# Designing a nanobody against a DUF3253 protein

The target is a DUF3253 domain-containing protein from Cyclobacteriaceae.

Target sequence: MDILKVAILEMSRIRADKSFCPSEVVRAMYPESWRHFLTDVREKAWEMYLEGEINLSQKGKSLDKHQKPRGPLRISKPISEGGC

Starting nanobody, numbered sequentially along the chain: QVQLVESGGALVQPGGSLRLSCAASGFTFLFNTMRWYRQAPGKEREWVAGISVISSSTSYEDSVKGRFTISRDDARNTVYLQMNSLKPEDTAVYYCAKESIFALDPDDQYWGQGTQVTVSS

All structures and binding changes here are computed predictions, not measurements.

## Phe102 to Asn

Problem: Is the nanobody a stronger predicted binder with Phe102 to Asn, in CDR3?

Solution: No, it is predicted to be far weaker, so the starting design stays. Phe102 rests against the target's Ala7, Glu10, Met11, Ile14 and Ala28, while the Asn candidate cannot be placed reliably. A small polar amide probably cannot cover this largely nonpolar patch.

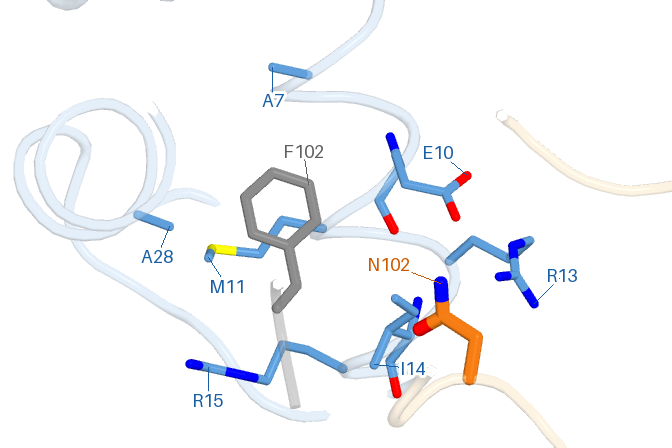
Phe102 (gray) to Asn (orange), overlaid on the earlier pose, with target residues including Ala7, Met11 and Ile14 in blue. In every panel, a dashed line is a polar contact in that particular model; the text follows the consensus of the predictions, so the two can differ.

## Ile54 to Thr and Phe102 to Leu

Problem: Do Ile54 to Thr, in CDR2, and Phe102 to Leu favour or disfavour predicted binding?

Solution: They strongly disfavour it and are dropped. Ile54 lies against the target's Met29 and Tyr30, but the candidate has no dependable pose. Leucine remains hydrophobic, so the missing ring may matter, though polar Thr54 could also be responsible.

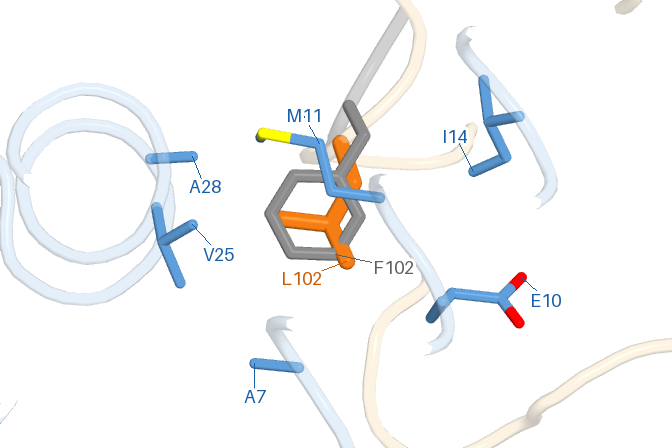
Phe102 to Leu, near the target's Ala7, Met11, Ile14 and Val25.

## Ile54 to Val and Asp107 to Thr

Problem: Would Ile54 to Val, with Asp107 to Thr in CDR3, make modelled binding worse or better?

Solution: Better, and both are carried forward. The shorter Val54 loses steady contact with the target's Met29 and Tyr30, while Thr107, like Asp, only grazes the target's Arg13. The binder's Thr28 also loses its hydrogen bond to the target's Glu10. These contacts do not explain the gain.

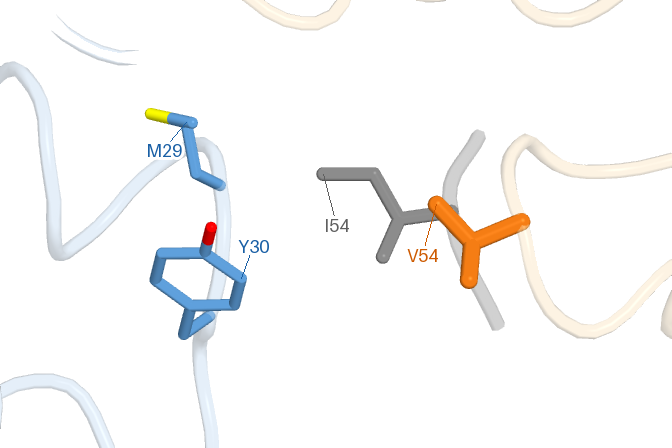
Ile54 to Val, with the target's Met29 and Tyr30.

## Thr28 to Ser and Thr107 to Asp

Problem: With Thr28 to Ser, in CDR1, and Thr107 to Asp, is binding expected to be better or worse than for the best design so far?

Solution: Worse, so neither is kept. Thr28 brushes the target's Val6 and Glu10, whereas Ser28 sits against Glu10. Asp107 turns a glancing contact with the target's Arg13 into a salt bridge. Both look useful, leaving the decline unexplained.

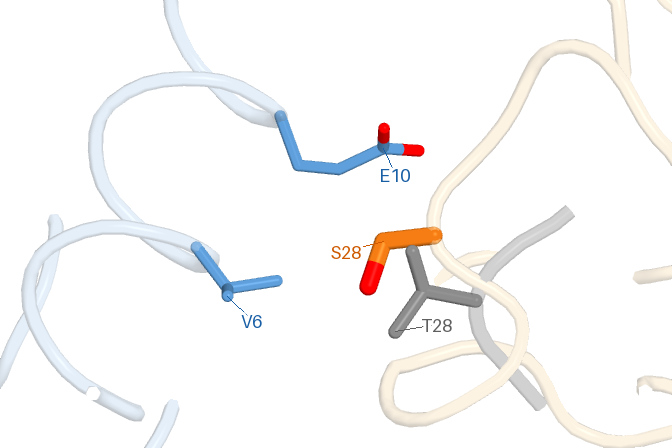
Thr28 to Ser, beside the target's Val6 and Glu10.

## Phe102 to His and Leu104 to Tyr

Problem: Do Phe102 to His and Leu104 to Tyr, both in CDR3, give a stronger predicted binder?

Solution: No, a much weaker one, which is set aside. Its position on the target is uncertain. Leu104 only skims the target's Ile14, so exchanging the extensively packed Phe102 for a smaller, polar ring seems the likelier cause.

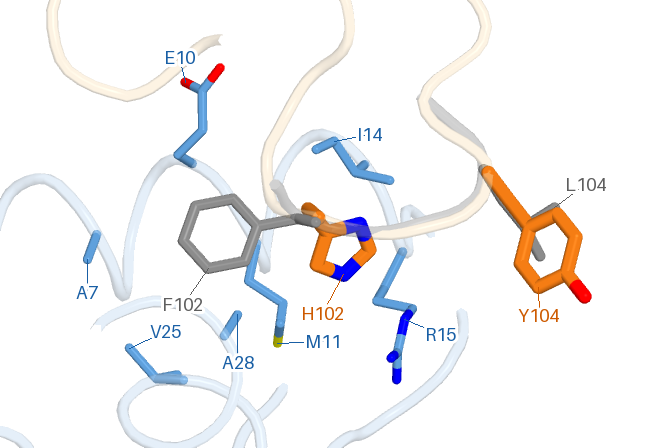
Phe102 to His and Leu104 to Tyr, overlaid on the earlier pose near the target's Met11, Ile14 and Arg15.

## Ser100 to Tyr and Phe102 to Tyr

Problem: Do Ser100 to Tyr and Phe102 to Tyr, in CDR3, favour or disfavour computed binding?

Solution: They heavily disfavour it and are discarded. Ser100 hardly reaches the target's Ile14, and with both tyrosines no convincing pose emerges. Bulk at 100 or a hydroxyl in the nonpolar surroundings of 102 could be to blame.

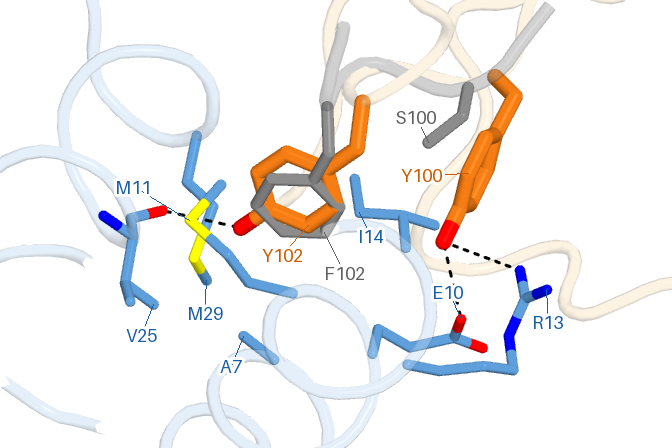
Ser100 to Tyr and Phe102 to Tyr, with the target's Glu10, Met11 and Ile14.

## Ser100 to Asn

Problem: Would Ser100 to Asn make predicted binding worse or better?

Solution: Far better, and this becomes the best design so far. Where serine only grazes the target's Ile14, Asn100 packs against it and hydrogen-bonds to the target's Glu10. The longer neutral amide plausibly brings a donor within reach of that carboxylate.

The binder's Phe102 gains a backbone hydrogen bond to the target's Arg15 and contact with its Met29. The binder's Asp105 gives up a salt bridge to the target's Arg13 and packing on its Ile14, but also escapes the like charge of Glu10.

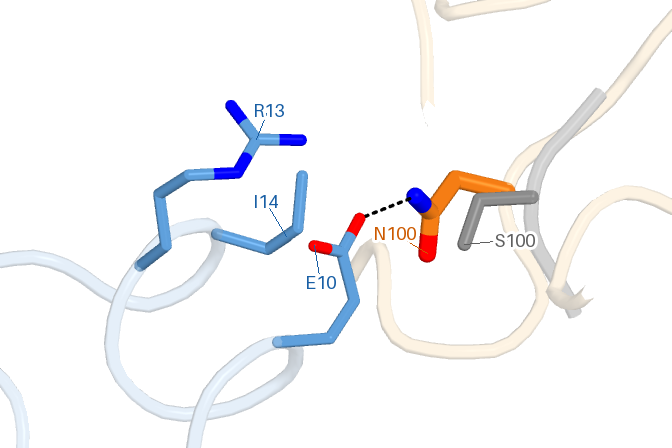
Ser100 to Asn, with the target's Glu10, Arg13 and Ile14.

## Val54 to Pro and Glu99 to Thr

Problem: With Val54 to Pro and, in CDR3, Glu99 to Thr, is modelled binding better or worse than for the best design so far?

Solution: It is about the same, and the pair is not adopted. Val54 by now touches the target's Met29 and Tyr30, as does the similarly small, nonpolar proline. Neither residue at 99 makes steady target contact.

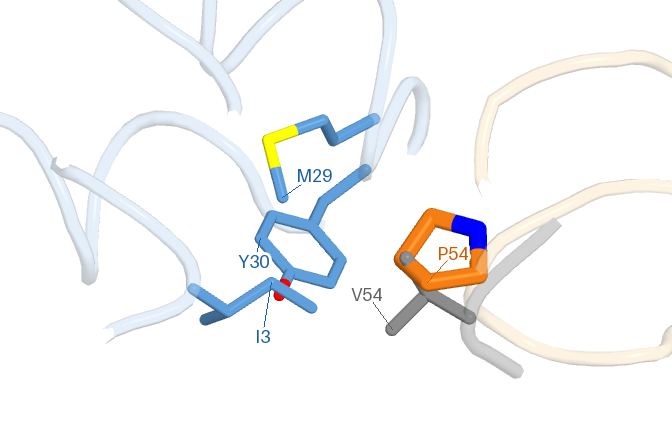
Val54 to Pro, near the target's Ile3, Met29 and Tyr30.

## Phe31 to Tyr and Phe102 to Tyr

Problem: Is the candidate with Phe31 to Tyr, in CDR1, and Phe102 to Tyr a stronger predicted binder?

Solution: No, it is far weaker in the prediction, so both phenylalanines stay. Phe31 covers the target's Ile3, Val6, Ala7 and Glu10, but the candidate lacks a reliable placement. Each replacement adds a hydroxyl that may be costly to bury.

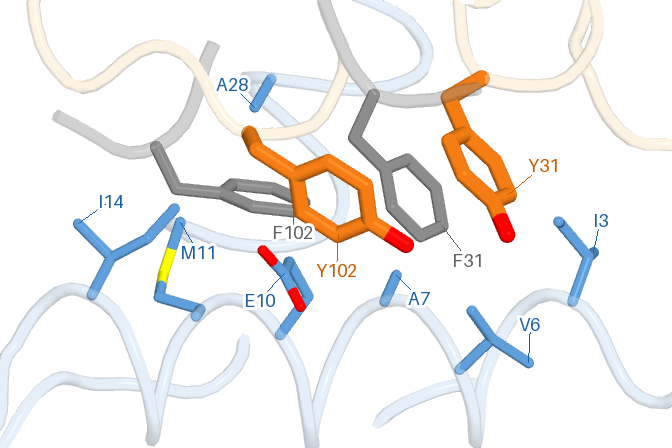
Phe31 to Tyr and Phe102 to Tyr, with the target's Val6, Ala7, Glu10 and Met11.

## Ser52 to Gln and Leu104 to Glu

Problem: Do Ser52 to Gln, in CDR2, and Leu104 to Glu favour or disfavour predicted binding?

Solution: They favour it, and both are kept. Ser52 has no steady target partner, whereas the longer Gln52 hydrogen-bonds to the backbone of the target's Ala28. Glu104 retains leucine's packing on the target's Arg15 and adds salt bridges to that residue and the target's Lys18. Added reach, complementary charge or both may help.

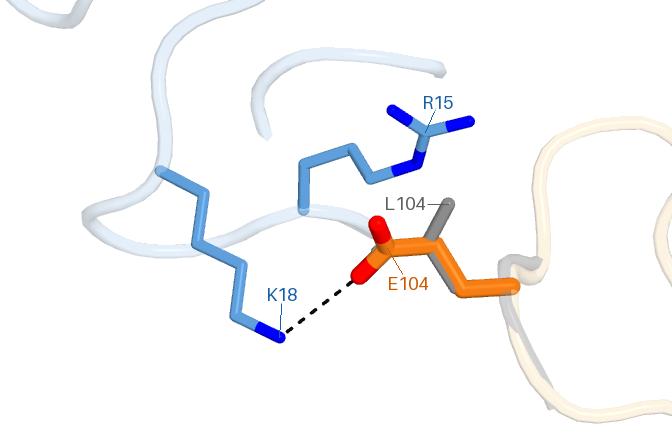
Leu104 to Glu, beside the target's Arg15 and Lys18.

## Glu99 to Asn

Problem: Would Glu99 to Asn make computed binding worse or better?

Solution: Better, and it is carried forward. Neither side chain steadily touches the target, so the effect is probably indirect. The binder's Glu104 gains packing on the target's Lys18, while its Ser55 loses packing on the target's Tyr30, which offers no clear explanation.

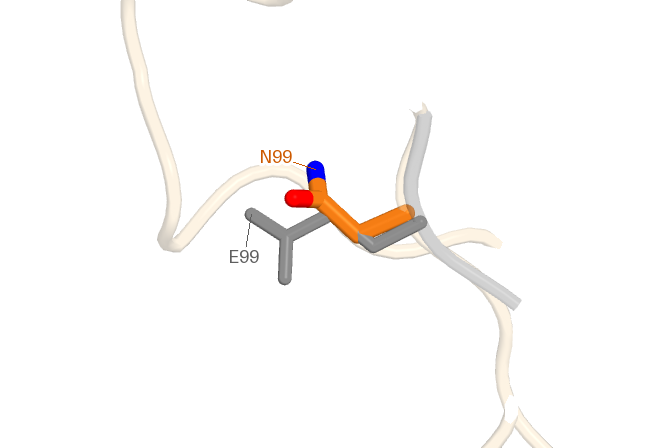
Glu99 to Asn, with no target residue close enough to draw.

## Phe31 to Tyr and Ser55 to Tyr

Problem: With Phe31 to Tyr and, in CDR2, Ser55 to Tyr, is binding expected to be better or worse than for the best design so far?

Solution: Far worse, and both are dropped. Tyr31 keeps phenylalanine's packing and hydrogen-bonds to the target's Ala7 backbone. Tyr55 packs against the target's Met29 and Tyr30, which serine merely brushes, and hydrogen-bonds to the Met29 backbone.

However, the binder's Leu30, Val54 and Phe102 lose packing on the target's Ile3, Met29 and Ile14, respectively. Accommodating the tyrosines may cost more than their new bonds return.

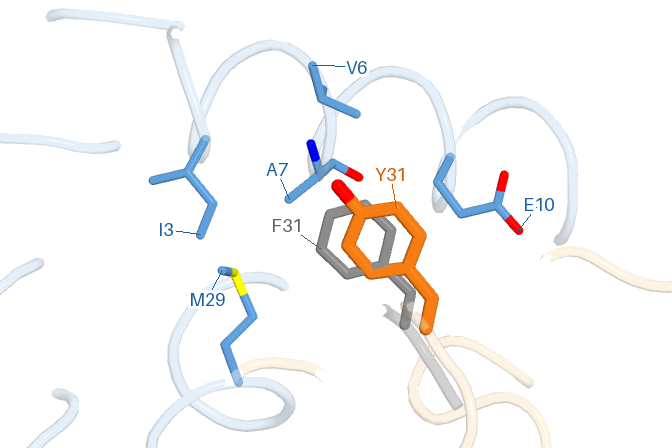
Phe31 to Tyr, near the target's Val6, Ala7 and Glu10.

## Phe29 to Ile and Gln52 to Asn

Problem: Do Phe29 to Ile, in CDR1, and Gln52 to Asn give a stronger predicted binder?

Solution: No, a weaker one, which is not kept. Binder position 29 has no steady target contact either way. Asn52 loses glutamine's hydrogen bond to the target's Ala28 backbone, probably because it is one carbon shorter, though Ile29 may also contribute to the decline.

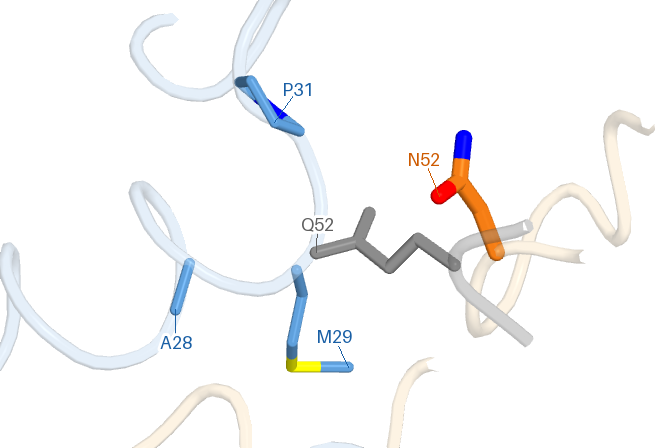
Gln52 to Asn, with the target's Ala28, Met29 and Pro31.

## Gln52 to Asn and Ile101 to Trp

Problem: Do Gln52 to Asn and, in CDR3, Ile101 to Trp favour or disfavour modelled binding?

Solution: They sharply disfavour it and are discarded. Gln52 bonds to the target's Ala28, and Ile101 nestles against its Ala28 and Met29, but the candidate has no trustworthy pose. The drop exceeds that of the previous Asn52 candidate, suggesting that tryptophan is too bulky here.

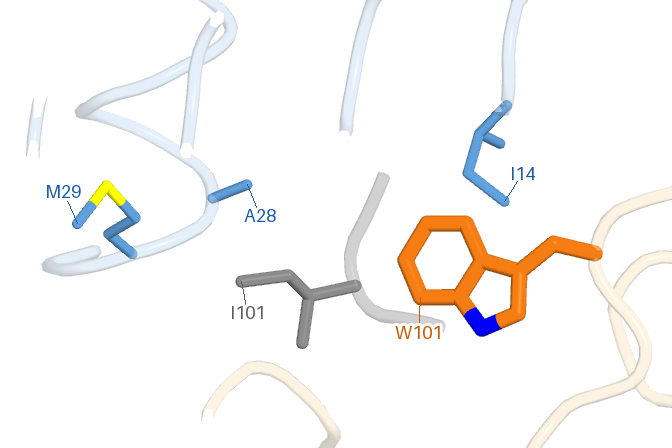
Ile101 to Trp, overlaid on the earlier pose near the target's Ile14, Ala28 and Met29.

## Phe31 to Lys and Gln52 to Tyr

Problem: Would Phe31 to Lys and Gln52 to Tyr make predicted binding worse or better?

Solution: Much worse, so neither stays. No clear placement emerges. Lysine puts a charge where a ring covers the target's Val6 and Ala7, and tyrosine removes the amide that bonds to its Ala28. Either could be damaging.

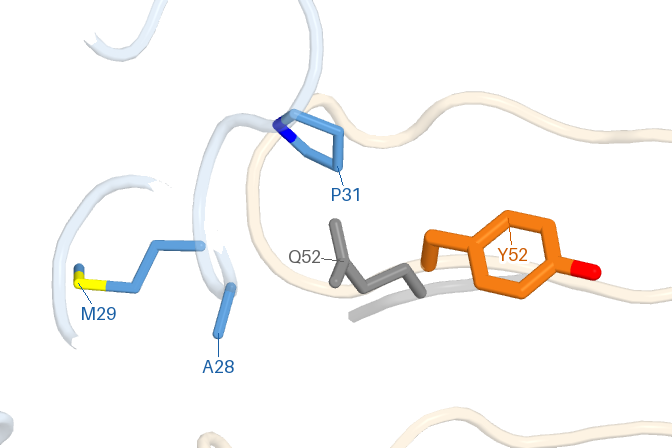
Gln52 to Tyr, overlaid on the earlier pose beside the target's Ala28, Met29 and Pro31.

## Asn100 to Asp and Ile101 to Met

Problem: With Asn100 to Asp and Ile101 to Met, is computed binding better or worse than for the best design so far?

Solution: Far worse, and the pair is dropped. Met101 preserves isoleucine's contacts with the target's Ala28 and Met29. Asp100 loses the hydrogen bond to the target's Glu10 and the packing on its Ile14, instead placing a negative charge beside Glu10. Repulsion is the likelier cause, although it is not isolated.

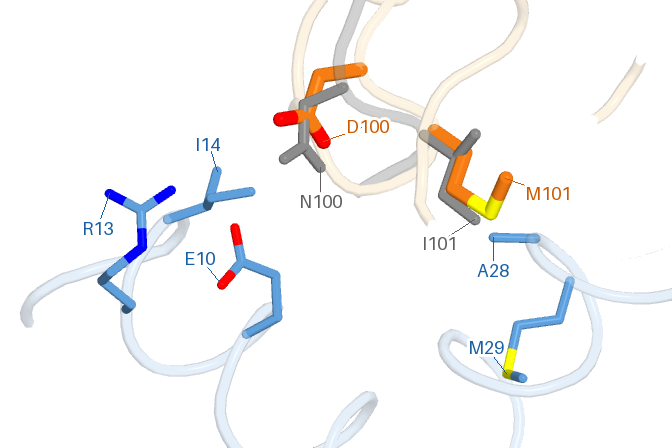
Asn100 to Asp and Ile101 to Met, with the target's Glu10, Ile14, Ala28 and Met29.

## Phe31 to Tyr

Problem: Does Phe31 to Tyr alone give a stronger predicted binder?

Solution: No, a far weaker one, so Phe31 stays. Its packing on the target's Val6, Ala7 and Glu10 gives way to an uncertain pose. The hydroxyl alone appears poorly tolerated, consistent with both earlier Tyr31 candidates.

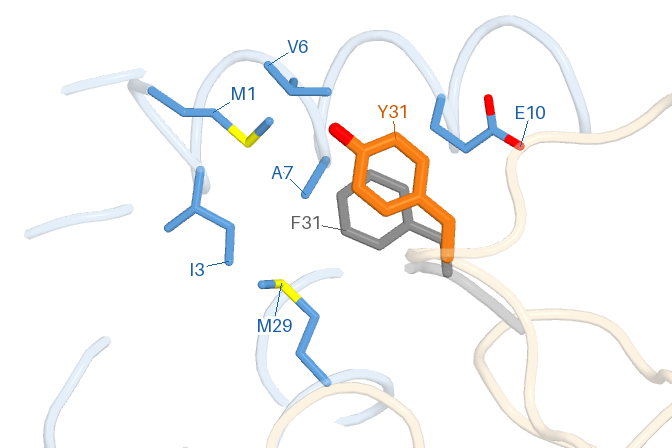
Phe31 to Tyr, overlaid on the earlier pose near the target's Ile3, Val6, Ala7 and Glu10.

## What this target wants from a binder

The best design overall carries Ser52 to Gln, Ile54 to Val, Glu99 to Asn, Ser100 to Asn, Leu104 to Glu and Asp107 to Thr. Its interface is confidently modelled, and it is predicted to bind far better than the start.

Final sequence: QVQLVESGGALVQPGGSLRLSCAASGFTFLFNTMRWYRQAPGKEREWVAGIQVVSSSTSYEDSVKGRFTISRDDARNTVYLQMNSLKPEDTAVYYCAKNNIFAEDPTDQYWGQGTQVTVSS

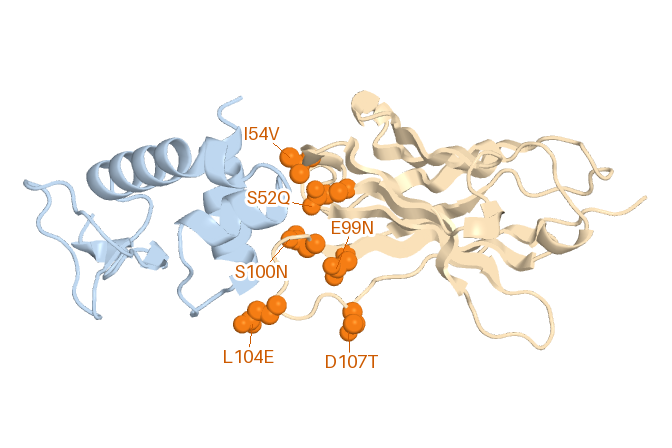
The final complex, with the target pale blue, the binder pale orange and side chains that differ from the start as orange spheres.

The predictions favour hydrophobic side chains against the target's helices. The binder's Phe102 spans the patch around Ala7, Met11, Ile14 and Val25, and its Phe31 covers Val6, Ala7 and Glu10. Its aliphatic Leu30 meets the target's Ile3, while its Val54 and Ile101 meet Met29.

Around this core, they favour neutral hydrogen-bond donors: the binder's Asn100 and Thr28 for the target's Glu10, and its long Gln52 for the Ala28 backbone. An acidic side chain at binder position 104 suits the target's Arg15 and Lys18, and Asn at 99 helps without steady contact.

They argue against replacing either interface phenylalanine, even with tyrosine. Paired replacements also suggest avoiding negative charge at 100, a shorter side chain at 52, and large rings at 52, 55, 100 or 101. A new hydrogen bond or salt bridge is best judged alongside what happens to the surrounding packing.